Interviewer: The starting design is an 86-residue minibinder against an HD-GYP domain-containing protein from Pseudomonadota.

The target sequence is: MILSRNRPMSDIIPEQPTLDPLFIALGERCAETHEHCGRVGRLAWMLGSACGLPANELGLLAAAARFHDIGKIGIPDAVLHKPGRLDAEERELMMTHSERGERIFAAVRCGDAGVVATAIRHHHEWFDGAGYPDGLHGEQIPLLSRIVNLADSYDAMASTRPYQRPRTHGDIMRIMREERGRKSDPRLFDLFEQLTQQQA

The binder starts as: MKKIIVLLEESEADIRVFEATLEEGLEVHEKYKGKYVQFLLQDEDGRAKFPYLKLYSAETIEDIEQMVEDGLSDEEIFNILDKEDF

A model of the two together, with the target as the first chain:
């Protein structure tokens, strides 16, 4: 076949508002969170593709993964940057980042921003219902949220931190296997385990 | 006409995922040289095919371009890509 030279890309590539200012703002607030969200995006893409998601849902997943922590912009410095353990009140405030992120992303004026915002709200729900903010369990949790949750958990353990060495893949998988069905969707964990064995 | 799923990362926050024909995907790849572009296969219901989807890197897109230059039809190309190759 012969490629067309004169077809405008808008016939092929759907238009969308730029989200660069939001992602840049996150990076200005916390560079480590910005880099983490990028890596979570790649992991979520792998898992979502393996789940057989269609193109529109993969696009929503890409946004949800990149922006899952955007609500940290609204967490006071005293909590966001506190070294060591948060007390109960500080923890409750930190947990609001999921609702704050939902609120921020819901203001994006494009067709499916509400779906992404909802996925952001629930990315800390646990499959057994022990998560936040709403205590959803099982399939009450949006699938995109469950995918982001698993990718986020893996990256948090795989990443270099100032006072913490990254865990090996084997150690991470051992930990996550013990959390299977409690924190994470067990079918998504099993799929992720398969994918990373093939990659080995 | 069979379609693929195209990921285009124009910037860290400008990620677009869309359906395209093979010809359309190749046009995107050519016009966005220097950006990250990936193709995924899909089934007739539009679901991404598992596994190995991330194996279709820039080098794989170049192989698709060569198949087109060699005169292969879209069907022949999809049959090659859809085989559990390697």
């Amino acid at each position: 076949m012969i490629l067309s030279r004169n077809r405008p890309m808008s016939d092929i590539i759907p238009e969308q508002p730029t989200l660069d200012p939001l992602f840049i703002a996150l990076g200005e607030r916390c560079a480590e969170t910005h880099e983490h969200c990028g890596r979570v995006g790649r992991l979520a893409w792998m898992l979502g593709s393996a789940c057989g998601l269609p193109a529109n849902e993969l696009g929503l997943l890409a946004a949800a993964a990149r922006f899952h922590d955007i609500g940290k912009i609204g967490i006071p410095d005293a909590v966001l940057h506190k070294p060591g353990r948060l007390d109960a009140e500080e923890r409750e405030l930190m947990m609001t980042h999921s609702e704050r992120g939902e609120r921020i992303f819901a203001a994006v004026r494009c067709g499916d921003a509400g779906v992404v915002a909802t996925a952001i709200r629930h990315h800390h729900e646990w499959f057994d219902g022990a998560g936040y903010p709403d205590g959803l369990h099982g399939e009450q949790i949006p699938l995109l949220s469950r995918i982001v949750n698993l990718a986020d958990s893996y990256d948090a353990m795989a990443s270099t931190r100032p006072y913490q060495r990254p865990r090996t893949h084997g150690d991470i998988m051992r930990i996550m296997r013990e959390e299977r069905g409690r924190k994470s969707d067990p079918r998504l964990f099993d799929l992720f385990e398969q994918l990373t064995q093939q990659q080995a | 006409m069979k379609k693929i799923i195209v990921l285009l990362e124009e910037s860290e926050a400008d990620i677009r995922v869309f359906e395209a024909t093979l010809e359309e995907g190749l046009e995107v790849h050519e016009k966005y040289k220097g950006k990250y572009v990936q193709f995924l296969l899909q089934d007739e219901d539009g679901r991404a095919k598992f596994p190995y989807l991330k194996l279709y890197s820039a080098e794989t897109i170049e192989d698709i371009e060569q198949m087109v230059e060699d005169g292969l039809s879209d069907e022949e190309i999809f049959n090659i890509l859809d085989k559990e190759d390697f």

How does it sit on the target?

Designer: Its strands lie against a helical face, with binder I5, L7, V17 and L40 covering the area around target W45, A55 and L58. Binder F18 and the first helix hold the target's N-terminal stretch, including I12 and I13. One binder loop meets target D20, F23 and H34, while another runs past target G52 toward L191 and L195. All structures and binding changes here are computed, and none is confirmed by measurement.

Interviewer: What does L7Q, in the binder's first strand, do?

Designer: It is predicted to weaken binding. Leucine rests against target W45, and the glutamine variant cannot be placed reliably. A polar amide is probably a poorer partner for that broad aromatic ring.

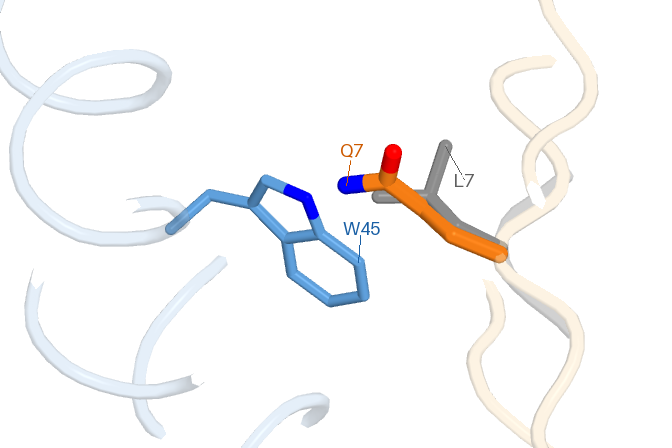
Binder substitution L7Q beside target W45, with the old side chain gray, the new one orange and the target blue. In every panel, a dashed line is a polar contact in that particular model; the text follows the consensus of the predictions, so the two can differ.

Interviewer: And F50A, in a binder loop?

Designer: This variant is predicted to bind better and becomes the best design so far. Phenylalanine lies against target A50, L191 and L195, whereas alanine only grazes target S49 and A50. Losing contact doesn't explain a gain, though the bulky ring may have forced the loop into an awkward position.

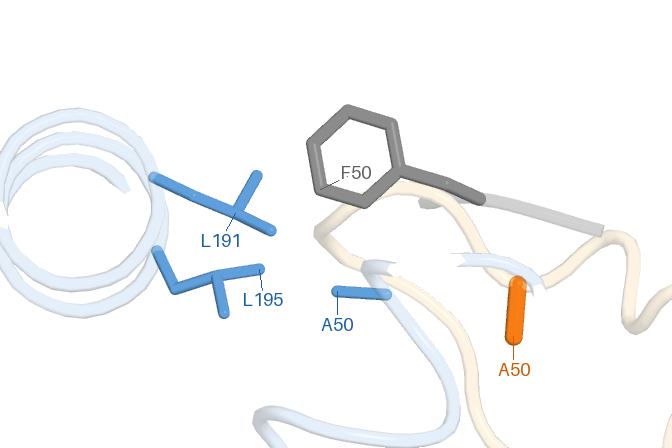
Binder substitution F50A with target A50, L191 and L195.

Interviewer: With F50A carried forward, what about the loop substitutions E12P and D14N?

Designer: Together they score below the best design so far. Proline keeps the glutamate's packing against target F23 and its backbone hydrogen bond to R66, but loses the hydrogen bond to H34. Binder position 14 bonds to target Q16 either way, so suspicion falls on the proline, although this trial cannot separate the two.

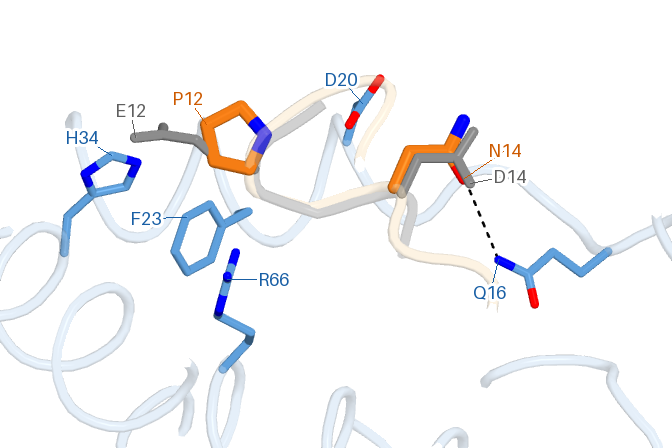
Binder substitutions E12P and D14N with target Q16, D20, F23, H34 and R66.

Interviewer: How does L7Q fare on the F50A background?

Designer: It is again expected to be a weaker binder. Here glutamine does lie against target W45, as leucine did. That suggests touching the tryptophan is not enough, and the side chain should also be nonpolar.

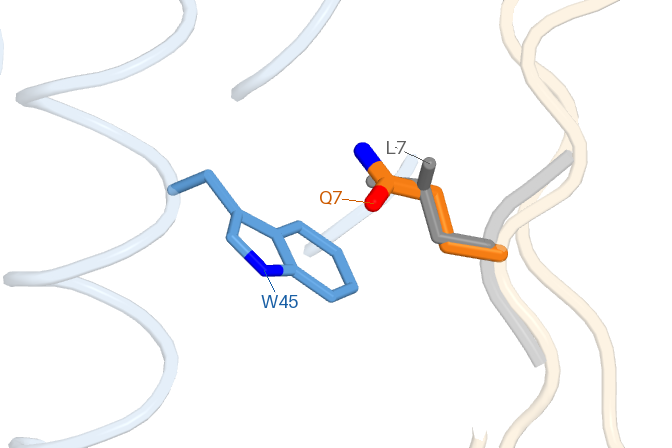
Binder substitution L7Q next to target W45.

Interviewer: What happens with L40A, in the third strand?

Designer: The substitution is predicted to diminish binding. Both leucine and alanine contact target W45, but a lone methyl group presumably shields less of the ring from water.

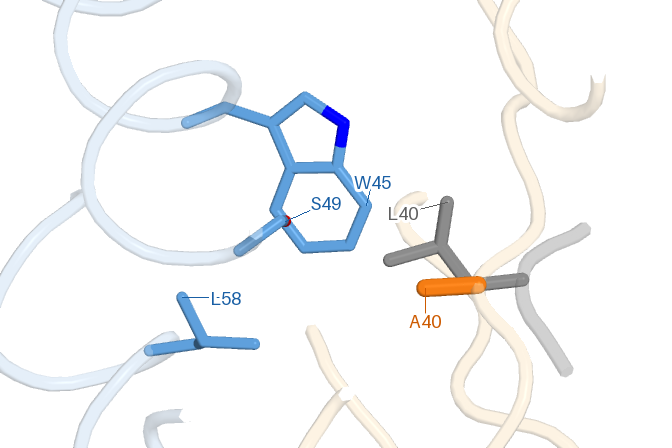
Binder substitution L40A with target W45, S49 and L58.

Interviewer: And E12P by itself?

Designer: It is predicted to bind worse, so proline carries a cost without D14N. This variant has no dependable pose. Proline cannot replace the glutamate's hydrogen bond to target H34 and also restricts the backbone, and either could matter.

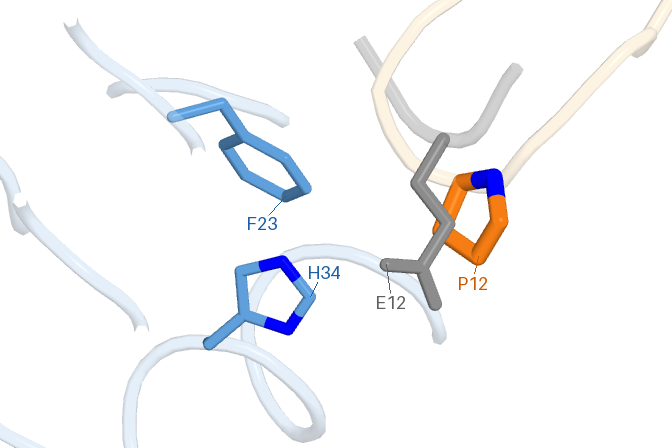
Binder substitution E12P with target F23 and H34.

Interviewer: What if L7Q is paired with E62D, in the second helix?

Designer: The pair scores far below the best design so far. Binder L7 normally meets target W45, E62 has no lasting target contact, and the variant's placement is uncertain. The drop exceeds that for L7Q alone, suggesting that the shorter acid adds a cost here, perhaps because aspartate suits helices less well.

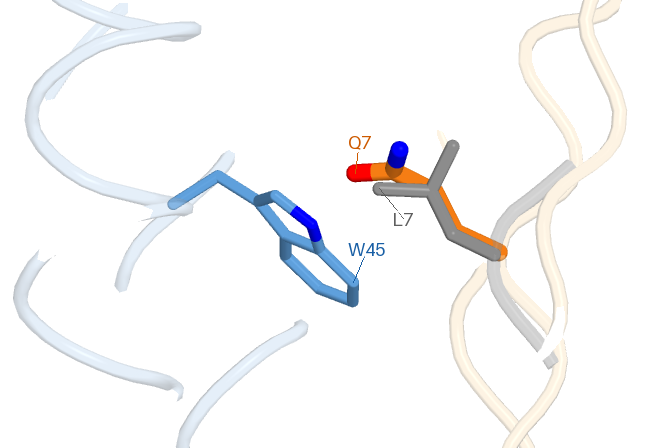
Binder substitution L7Q with target W45.

Interviewer: What about F18K, in the second strand?

Designer: It is predicted to weaken binding greatly. The phenylalanine ring nestles against target I12, I13 and P14. Where lysine would sit is unclear, but putting a charge on that nonpolar patch is probably costly.

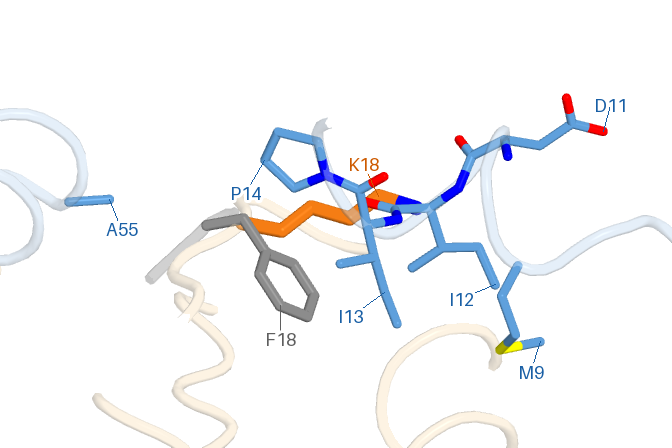
Binder substitution F18K, laid onto the earlier design's pose, with target residues including I12, I13 and P14.

Interviewer: How does I4L, in the first strand, turn out?

Designer: The variant is expected to be a much weaker binder. Contacts don't explain it, since binder I4 has no consistent target partner and the variant has no trustworthy pose. Isoleucine's branching near the backbone favors strands, so it may support the binder's own fold.

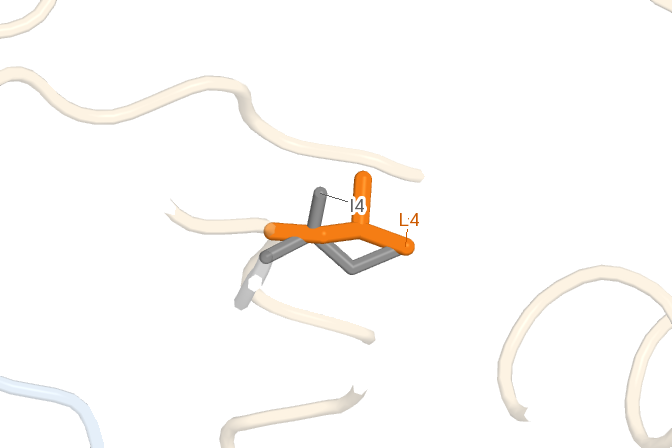
Binder substitution I4L, with no target residue close enough to be drawn.

Interviewer: And the loop substitutions R47Q and P51A?

Designer: That combination is predicted to bind far worse. Binder R47 lies against target G52 and hydrogen-bonds to its backbone, while binder P51 just brushes target A50. The new contacts are uncertain. Losing the arginine's bond or the proline's stiffness could be responsible, and neither is isolated.

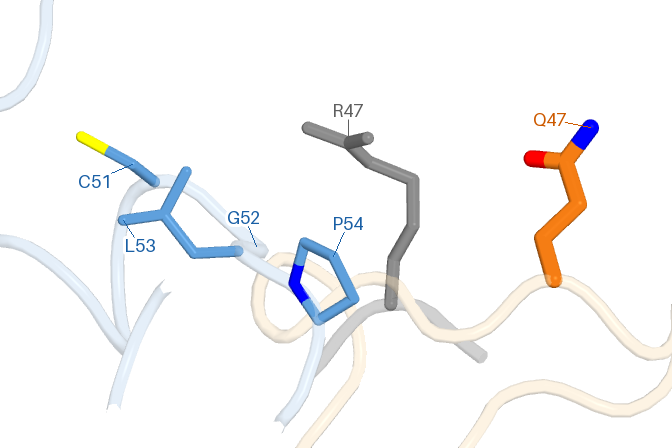
Binder substitution R47Q, laid onto the earlier design's pose, with target C51, G52, L53 and P54.

Interviewer: What does R47N do alone?

Designer: It is predicted to diminish binding. Asparagine still touches target G52 but loses the hydrogen bond to its backbone, plausibly because it lacks arginine's reach. Elsewhere, binder I15 loses contact with target A62.

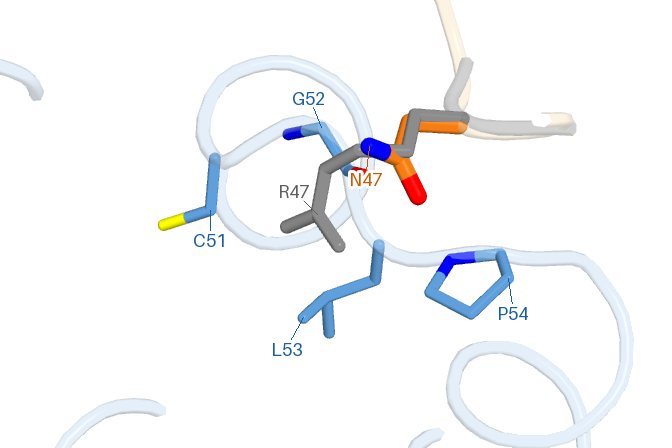
Binder substitution R47N with target C51, G52, L53 and P54.

Interviewer: How about R47L with K31G, in the first helix?

Designer: They score far below the best design so far, and no pose is convincing. Leucine's side chain cannot hydrogen-bond to target G52. Glycine removes the side chain that rested on target M9 and may also loosen the helix. Either substitution could account for the loss.

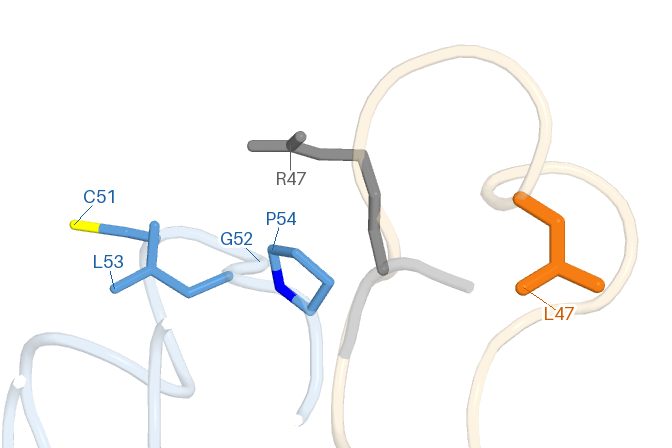
Binder substitution R47L, laid onto the earlier design's pose, with target C51, G52, L53 and P54.

Interviewer: What comes of A13F, in the loop after the first strand?

Designer: Predicted binding is about unchanged, so alanine stays. It touches target L19, D20 and F23, while phenylalanine reaches F23, I24 and H34. Binder L40 gains contact with target S49, but binder S11 loses its hydrogen bond to target D20, and binder I15 leaves target A62. The gains and losses seem to cancel.

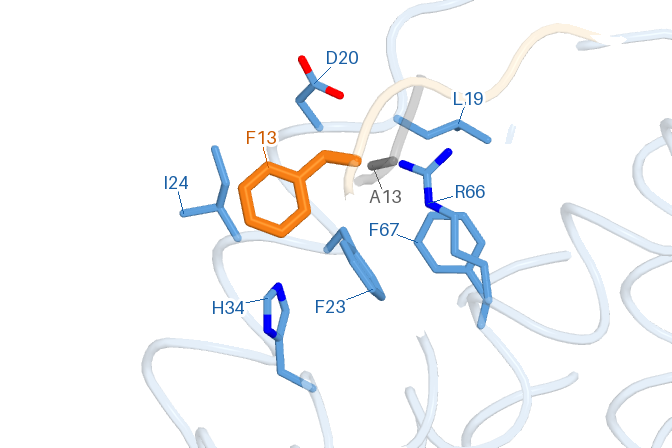
Binder substitution A13F with target residues including L19, D20, F23, I24 and H34.

Interviewer: And E24L, in the first helix?

Designer: It is predicted to diminish binding sharply. Glutamate forms a salt bridge with target R7 and leans on target I12. The variant's pose is unresolved. Leucine could in principle supply the packing but not the charge, which points to the salt bridge as important.

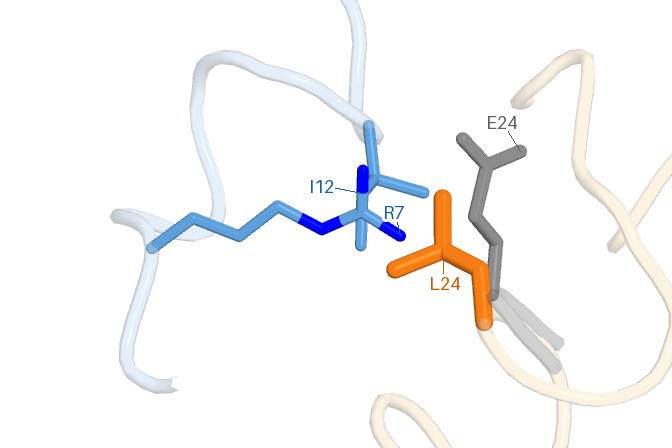
Binder substitution E24L, laid onto the earlier design's pose, with target R7 and I12.

Interviewer: What does the loop substitution L55G do?

Designer: It is predicted to boost binding greatly, and joins F50A in the best design so far. Leucine only skims target W45 and S49, and glycine makes no persistent contact, so the gain has no direct explanation there. Glycine's small size and backbone freedom may let neighboring loop residues settle onto the target.

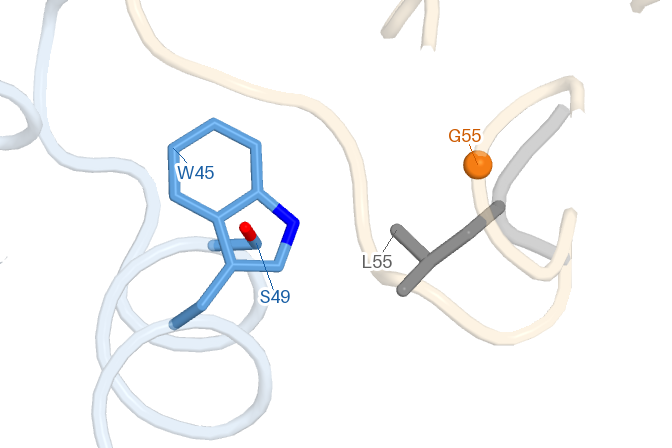
Binder substitution L55G with target W45 and S49.

Interviewer: On that background, what about D14N and E59I, both in loops?

Designer: The pair is predicted to strengthen binding, and both are kept. Binder position 14 trades its hydrogen bond to target Q16 for faint contact with P17, T18 and D20. Position 59 has no regular target partner before or after, but binder L53 gains contact with target Q194. Removing negative charge near target D20 might help, though neither substitution can take the credit alone, and D14N also appeared in the pair with E12P that lost ground.

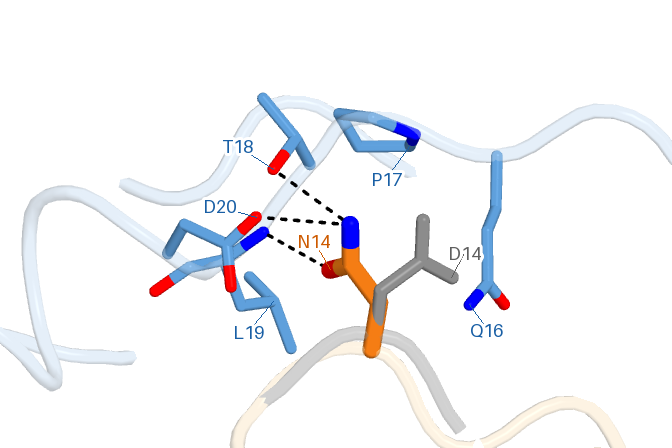
Binder substitution D14N with target Q16, P17, T18, L19 and D20.

Interviewer: And L53G, in a loop, with I61L in the second helix?

Designer: That variant is expected to be a far weaker binder. Binder L53 packs against target L191, Q194 and L195, whereas glycine keeps only the backbone hydrogen bond to target Q198. Neither residue at binder position 61 engages the target steadily. Lost hydrophobic packing is the likelier cause, but I61L could contribute through the fold.

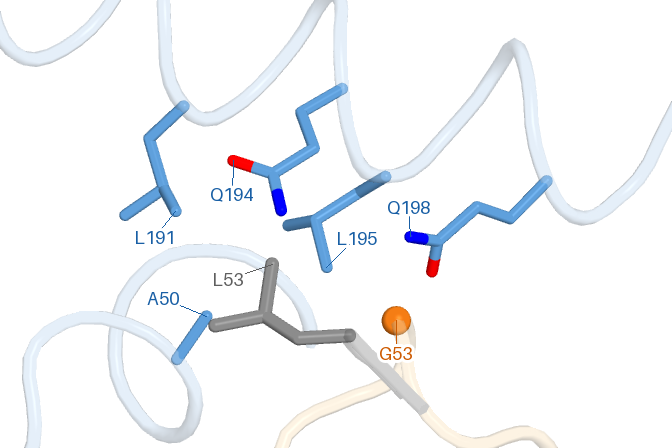
Binder substitution L53G with target A50, L191, Q194, L195 and Q198.

Interviewer: Which design comes out best overall?

Designer: The one carrying D14N, F50A, L55G and E59I. It is predicted to bind far better than the start, with a confidently modelled interface. Binder L53 now covers target L191 and L195, which F50 originally touched, and binder Y52 and Y56 reach target M46 and Q199, respectively.

Its sequence is: MKKIIVLLEESEANIRVFEATLEEGLEVHEKYKGKYVQFLLQDEDGRAKAPYLKGYSAITIEDIEQMVEDGLSDEEIFNILDKEDF

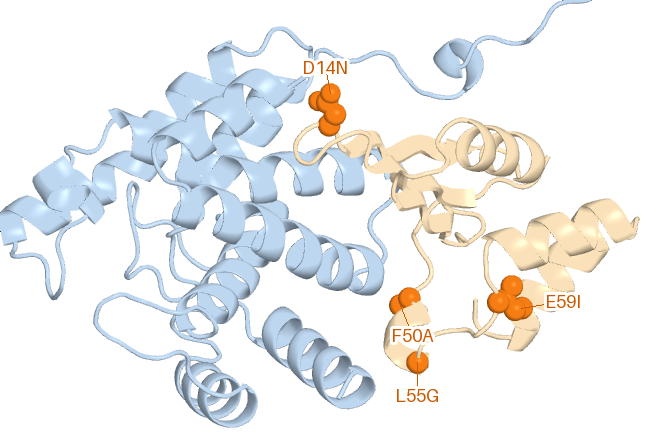
The whole final complex, with the target pale blue, the binder pale orange and the side chains that differ from the start as orange spheres.

Interviewer: So what does this target want from a binder?

Designer: The predictions favor substantial nonpolar side chains on its hydrophobic patches: binder L7 and L40 on target W45, binder F18 on target I12, I13 and P14, and probably binder L53 on target L191 and L195. Around those, they favor polar side chains with suitable charge and reach: binder E24 for target R7, binder E12 for target H34, and binder R47 for the target backbone at C51 or G52. They also prefer small residues at binder positions 50 and 55, where less bulk may let the loop fit better.

They argue against polar or charged replacements on the hydrophobic patches, trimming binder L40, and putting proline at position 12, while extra bulk at position 13 brings no net gain. They also favor keeping binder I4, which shows that even a conservative substitution at a residue with no regular target contact can cost a great deal of predicted binding.